Designing a minibinder for a bacterial DUF3127 domain-containing protein

Target sequence: MEINGKIVELLPVKSGQSANGEWRKQEYILETDGQYPKKICFMAWGDKIDQFNIKQGETVEVSVDLESREYNGRWYTDVKAWKVSRDGATSESSHSYDGQDYTDQQRPNIDSLDNDVIPF

Starting binder, 68 residues: SEEEFYEEMIIMFLSMDPEMQELFLHWLFEESPAGMKRFYRMFLKGASPGNAEEIRRLEAFMRRHFGQ

Co-folded model of the target and the binder:
């Protein structure tokens, strides 16, 4: 299923590194077109973050999977990106030149965090 | 609160595919073995039948890393 709109916000990357590798997640806010715009939060995992290379201000079509899971009697729904398409006339050129990796964000540091929020 | 913090971690964990879930558990264990134990207890407290696969993998992880 596809969602279409403009990327209005990149949320901070959450990640963690171990001897076995790294997990990471990024969330994005997409604003739909039309008379009554809606905001959709969607996410990408791992290497897809770099592969998609989403920038704030881009107009994109995002192919997503919707999946819900239950915990503690509540249901939580994820909007998981698996493909990003841009205007076909500009898809390669507008993307590849600026090839800037934007995952500049924090590594969780949880040196004593029983009482702190672990920084995701 | 600390309970809310672990609940948020559990929700994020459940949104991962199995490969990413393994990386997350290794990271948590290396960062805080006590935090890993707490994550496990909190997970079991709120788990539902739909979490059975994650429970099995989590239990196997706990046995491997906390000693049997």
């Amino acid at each position: 299923m596809e969602i279409n709109g403009k990327i209005v916000e990149l949320l901070p990357v959450k990640s963690g590194q171990s001897a076995n590798g790294e997990w990471r997640k990024q969330e994005y806010i997409l604003e739909t077109d039309g008379q009554y715009p809606k905001k959709i939060c969607f996410m990408a995992w791992g290497d897809k973050i770099d592969q998609f290379n989403i920038k704030q201000g881009e107009t994109v079509e995002v192919s997503v999977d919707l999946e819900s899971r239950e915990y503690n009697g509540r249901w939580y729904t994820d909007v998981k990106a698996w493909k990003v398409s841009r205007d076909g006339a500009t898809s390669e050129s507008s993307h590849s030149y600026d090839g800037q990796d934007y995952t500049d964000q924090q590594r969780p540091n949880i040196d004593s965090l029983d009482n702190d929020v672990i920084p995701f | 609160s600390e309970e809310e913090f672990y609940e948020e971690m559990i929700i994020m964990f459940l949104s991962m595919d199995p490969e990413m879930q393994e990386l997350f558990l290794h990271w948590l264990f290396e960062e805080s073995p006590a935090g890993m134990k707490r994550f496990y207890r909190m997970f079991l407290k709120g788990a539902s039948p739909g979490n059975a696969e994650e429970i099995r993998r989590l239990e196997a992880f706990m046995r491997r890393h906390f000693g049997q």

The site lies mostly on the target's strands. Binder helix 2 follows target residues G16 to W23, while binder methionines gather around target W23 and W45. Helices 1, 3 and 4 meet target R69 to N72, and the target's tail, including F120, also touches the binder. All structures and shifts in binding described here come from computation, not measurement. Each design is compared with its parent, the best design so far.

1. Suppose E22Q/E54D alters two binder glutamates, in helices 2 and 4, that have no lasting target contact. What happens to binding? Predicted binding increases, and this design becomes the parent. Binder Q22 stays unengaged, but D54 forms a salt bridge with target R69. The shorter acid may place its charge better, though neither change is tested alone.

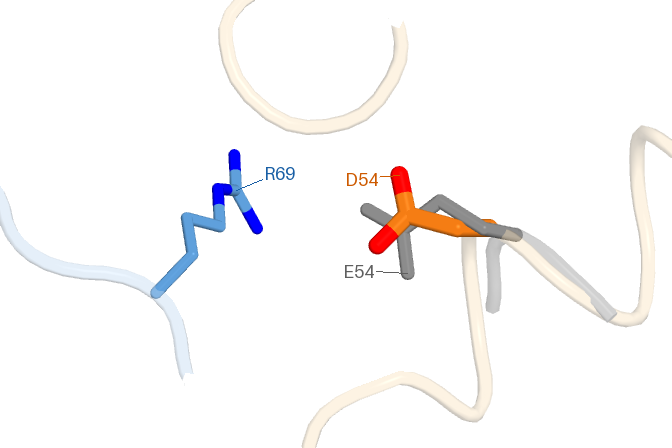
E54D beside target R69, with the old side chain gray, the new one orange and target residues blue. These views use one predicted model apiece and draw its polar contacts as dashes; only those that persist from model to model count as bonds in the text.

2. In helix 2, M20 rests against target W23 and W45, and L23 against target N20, G21 and E22. Is M20E/L23E likely to make the binder stickier? No, it is predicted to be less sticky. Binder E23 hydrogen-bonds to the target E22 backbone, but E20 keeps only target W45, and binder M16 also loses target W23. Charge probably suits this aromatic patch less than methionine does.

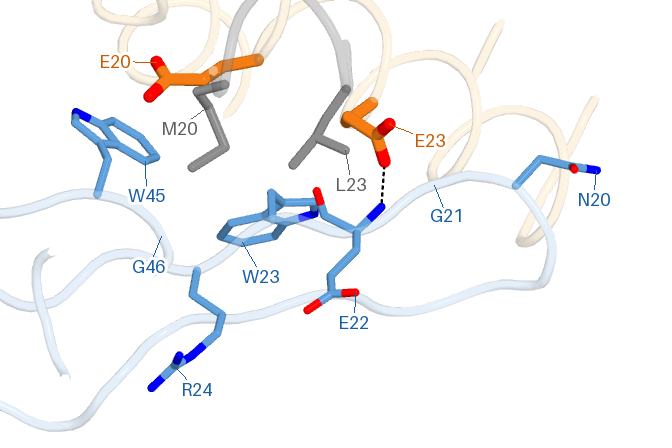
M20E/L23E with target N20 to R24, W45 and G46.

3. L23S/F24Y changes the same leucine and its neighbor, which touches target W23. Is it correct to say that this design outperforms the parent? No, it underperforms in the prediction. Y24 retains the contact, while S23 only grazes the target. Lost leucine packing may outweigh a new hydrogen bond between binder E7 and target Y76.

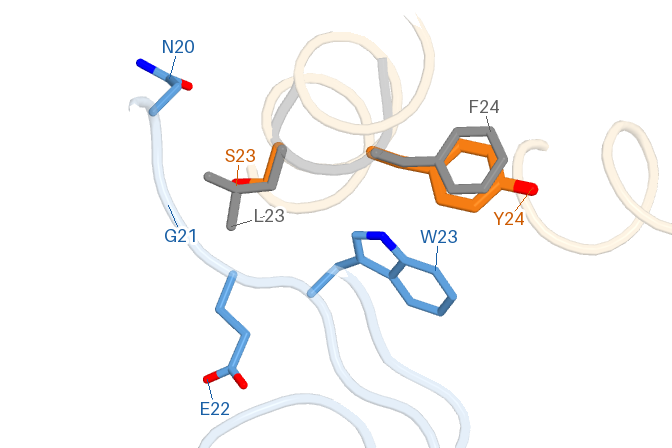
L23S/F24Y with target N20, G21, E22 and W23.

4. Helix 1 residue L14 lies against target R69 and Y71, and binder D54 pairs with that arginine. Is L14V/D54Y predicted to bind more strongly? No, it appears to bind more weakly. V14 keeps a backbone hydrogen bond to target R69 but no longer reaches Y71, and binder Y54 replaces the salt bridge with a hydrogen bond. Either loss could matter.

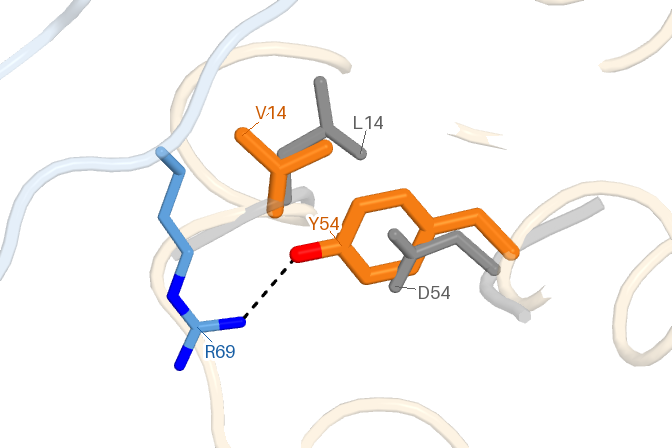
L14V/D54Y near target R69, with the old binder overlaid on the new pose.

5. L14D/S48H replaces that leucine again, along with a loop serine hydrogen-bonded to target E70. True or false: design and parent bind about equally? False; the design is predicted to bind worse. The binder shifts, D14 loses target Y71, and neither H48 nor binder N51 hydrogen-bonds to target E70. A looser hold on this strand is a plausible cause.

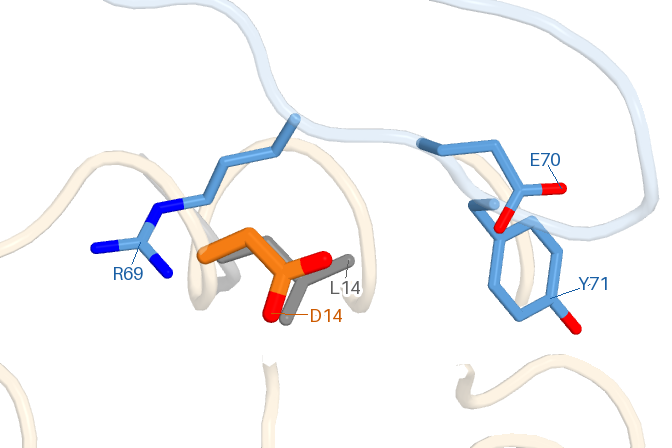
L14D with target R69, E70 and Y71.

6. In the parent, helix 1 residue F5 has no stable contact, and helix 3 residue M42 hydrogen-bonds through its backbone to target Y71. What does F5M/M42Q do to binding? Computed binding increases, so both changes are carried forward. M5 brushes target F120, Q42 keeps the backbone bond, and binder S48 now bonds to the target E70 backbone. These small differences do not clearly explain the gain.

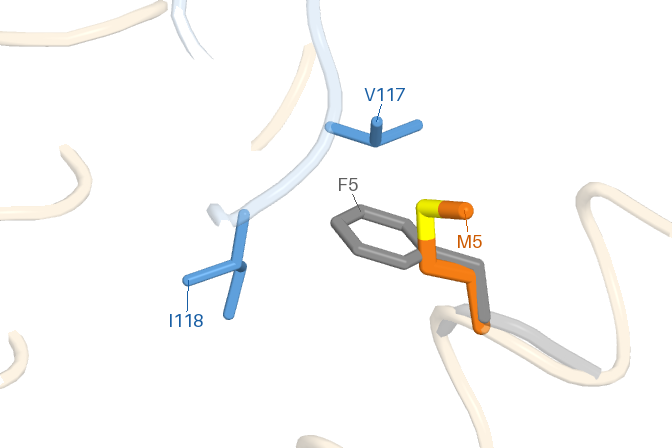
F5M near target V117 and I118, with the old binder overlaid on the new pose.

7. Helix 2 residue H26 touches and hydrogen-bonds to target N20, while helix 3 residue R38 has no regular partner on the target. Is H26Y/R38Y likely to be stickier? No, predicted binding is about unchanged, and the parent stays. Y26 keeps the packing without the bond, and Y38 remains unengaged, suggesting that this bond is dispensable.

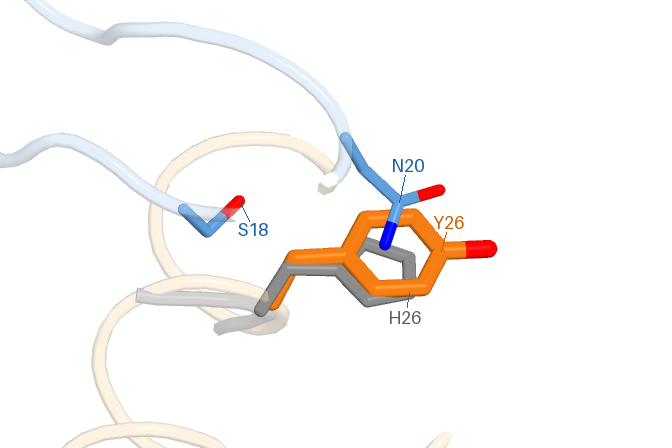
H26Y with target S18 and N20.

8. M5S/F43I replaces the methionine that brushes target F120 and a helix 3 phenylalanine resting on target Y71. Does it outperform the parent? No, modelled performance is on par, and the changes are dropped. S5 has no lasting contact, and I43 only skims target Y71. The binder shifts and loses its S15 backbone bond to target K80, so these contacts seem to allow some latitude.

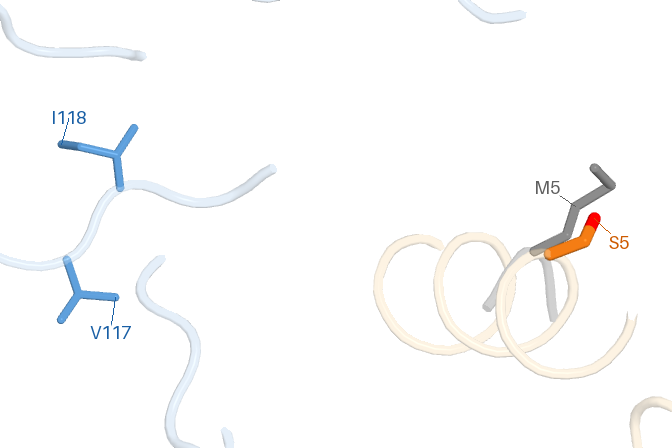
M5S near target V117 and I118.

9. Helix 2 residue E19 makes no persistent contact, while binder S48 touches target E70 and bonds to its backbone. Is E19K/S48N predicted to bind more strongly? No, it appears comparable, and the parent is kept. K19 stays free and N48 reproduces the serine's contacts, so another small polar residue can apparently serve here.

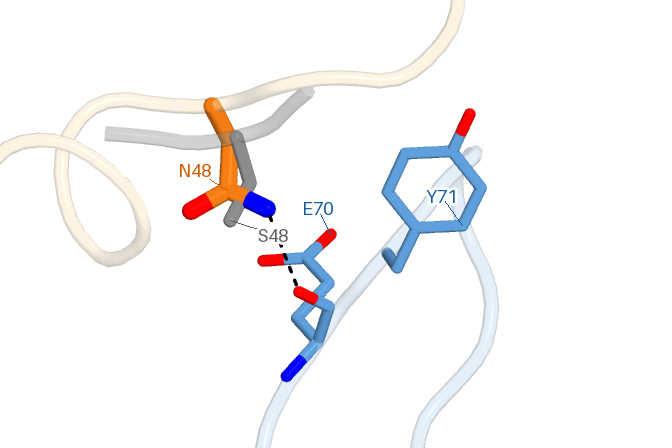
S48N with target E70 and Y71.

10. L14A/E30L changes the leucine on target R69 and Y71, plus a helix 2 glutamate that touches target S18 and bonds to the A19 backbone. True or false: binding stays about equal? False; it is computed to be worse. A14 retains only its backbone bond, and L30 still touches target S18 but cannot form the glutamate's hydrogen bond. Both losses may contribute.

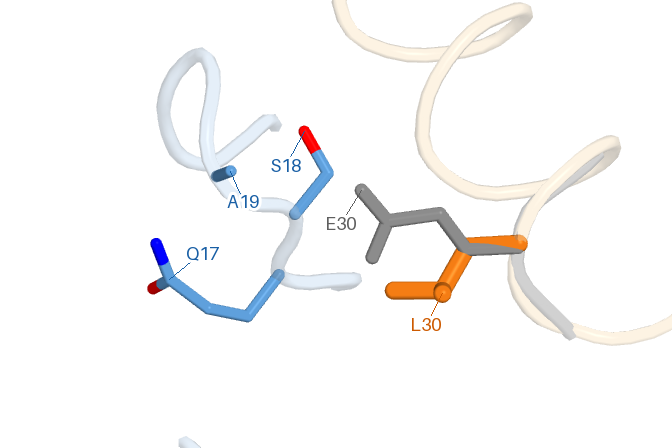
E30L with target Q17, S18 and A19.

11. Helix 1 residue E8 grazes target F120, and helix 2 residue E31 has no consistent contact. What happens with E8F/E31R? Predicted binding decreases. F8 meets target K14 and R31 meets target D114 and I118, while binder S48 loses its bond to the target E70 backbone. The contacts offer no clear explanation, but they show that touching more of the target need not help.

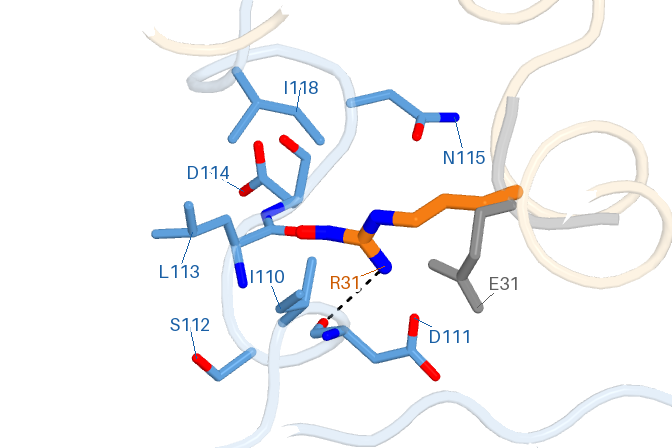
E31R with target I110 to N115 and I118.

12. Neither L28 in helix 2 nor R38 in helix 3 steadily touches the target. Is L28R/R38N likely to make the binder stickier? No, it is expected to be less sticky. The new residues also stay unengaged, though binder M9 loses target F120. The effect may be indirect, perhaps through how the binder's helices pack together.

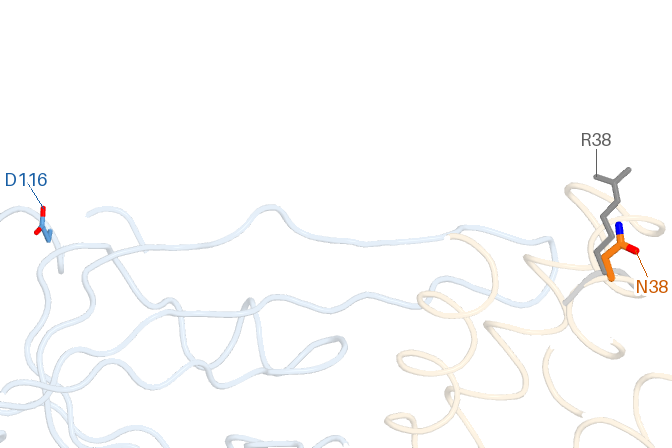
R38N with target D116.

13. L14Y/W27Q replaces the leucine on target R69 and Y71 and a helix 2 tryptophan lying against target G16, Q17, W23 and P119. Would it be correct to expect it to outperform the parent? No, it is predicted to underperform by a wide margin. Y14 preserves the leucine's contacts. Q27 hydrogen-bonds to target W23 but no longer packs against it or P119, making the missing indole ring the likelier cause.

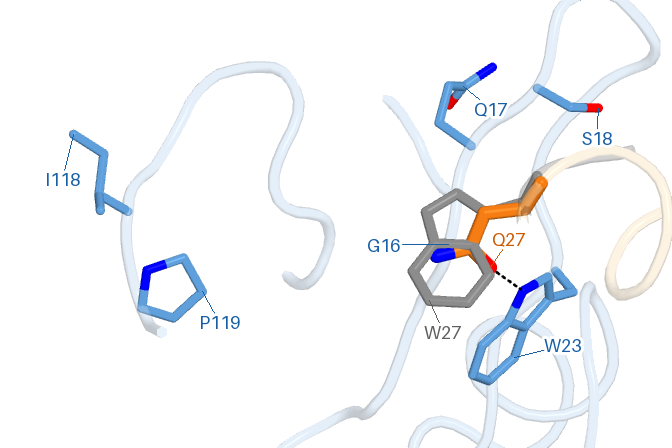
W27Q with target G16, Q17, S18, W23, I118 and P119.

14. From helices 1 and 3, E7 and F43 both lean on target Y71. Is E7Q/F43Y predicted to bind more strongly? No, it appears weaker. Q7 holds its contact, Y43 scarcely reaches the target, and the binder shifts, losing the bonds from S48 and N51 to the target E70 backbone. Design 8 tolerates weak contact at position 43, so the lost bonds may matter more.

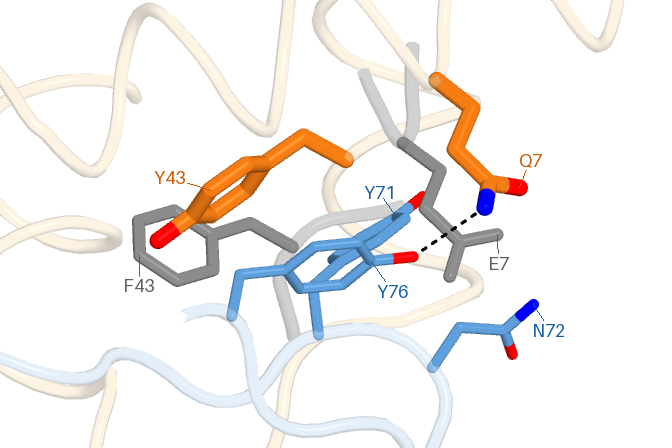
E7Q/F43Y with target Y71, N72 and Y76.

15. S15D/H26L changes the helix 1 serine whose backbone bonds to target K80 and the histidine bonded to target N20. True or false: this design binds about as well as the parent? False; modelled binding is worse. L26 rests against target S18 and N20, while D15 sits close to target D78. Repulsion between the two acids is a likely reason.

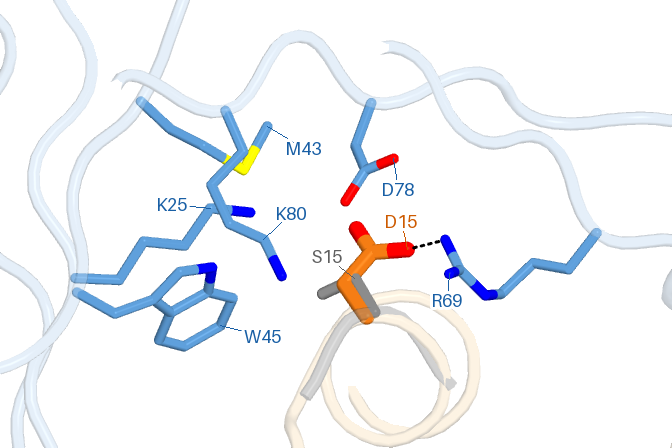
S15D with target K25, M43, W45, R69, D78 and K80.

16. Binder M5 lightly touches target F120, and binder S15 has its backbone bond to target K80. What follows from M5V/S15V? Predicted binding decreases sharply. V5 meets target V117 and I118, and V15 presses against target W45, R69 and D78. A branched, nonpolar side chain may crowd this partly charged spot, and valine is also less suited to helices than methionine. Neither change is isolated.

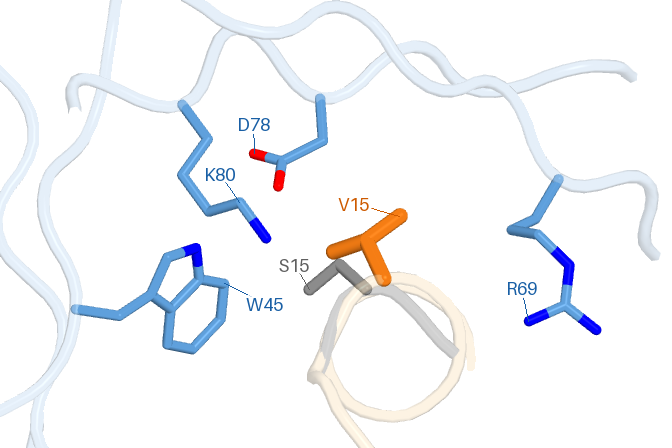
S15V with target W45, R69, D78 and K80.

17. In this parent, L23 lies against target G21 and E22, and D54 only grazes target R69. Is L23R/D54E likely to be stickier? No, the prediction is less sticky. R23 keeps the packing and adds a bond to the target E22 backbone, but E54 has no lasting contact. Binder M9 and F43 also lose target F120 and Y71, respectively, which may outweigh the new bond.

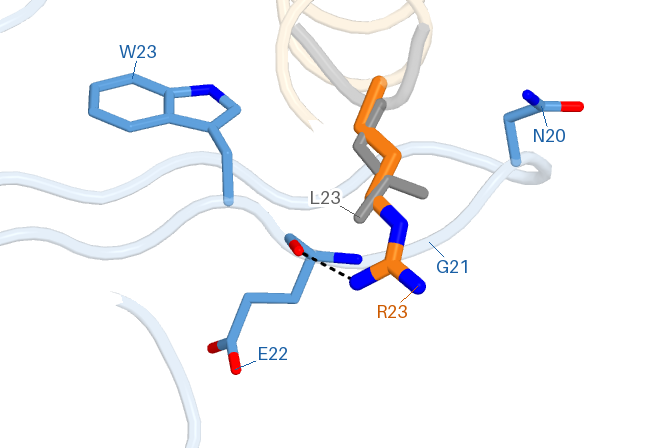
L23R with target N20, G21, E22 and W23.

The best overall is design 6, which carries F5M/E22Q/M42Q/E54D. It is predicted to bind far better than the starting binder, and its interface is modelled with confidence.

Final sequence: SEEEMYEEMIIMFLSMDPEMQQLFLHWLFEESPAGMKRFYRQFLKGASPGNAEDIRRLEAFMRRHFGQ

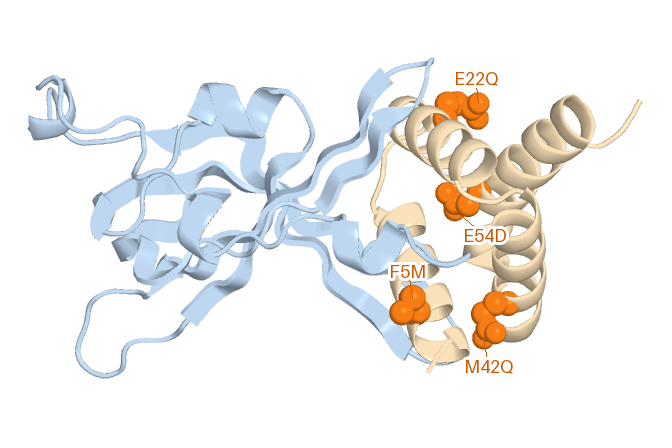
The whole final complex, with the target pale blue, the binder pale orange and the side chains of F5M/E22Q/M42Q/E54D as orange spheres.

For this target, the predictions favor nonpolar cover over two aromatic patches. Binder M12, M16 and M20 cover target W23 and W45, with binder F24 and W27 adding rings against W23. Binder I10, I11, L14 and F43 surround target Y71. Because every design pairs two changes, preferences at single positions are inferences, but they point to a large aromatic at binder position 27, methionine at 20 and leucine at 14 and 23.

Around these patches, the predictions favor serine at binder position 15, serine or asparagine at 48 to bond to the target E70 backbone, and glutamate at 30 to reach the target A19 backbone. Aspartate is favored at 54, although its salt bridge with target R69 does not persist in the final model. They disfavor an acid or a branched side chain beside target D78, charge at binder positions 20 and 23, and smaller side chains at 14 and 27.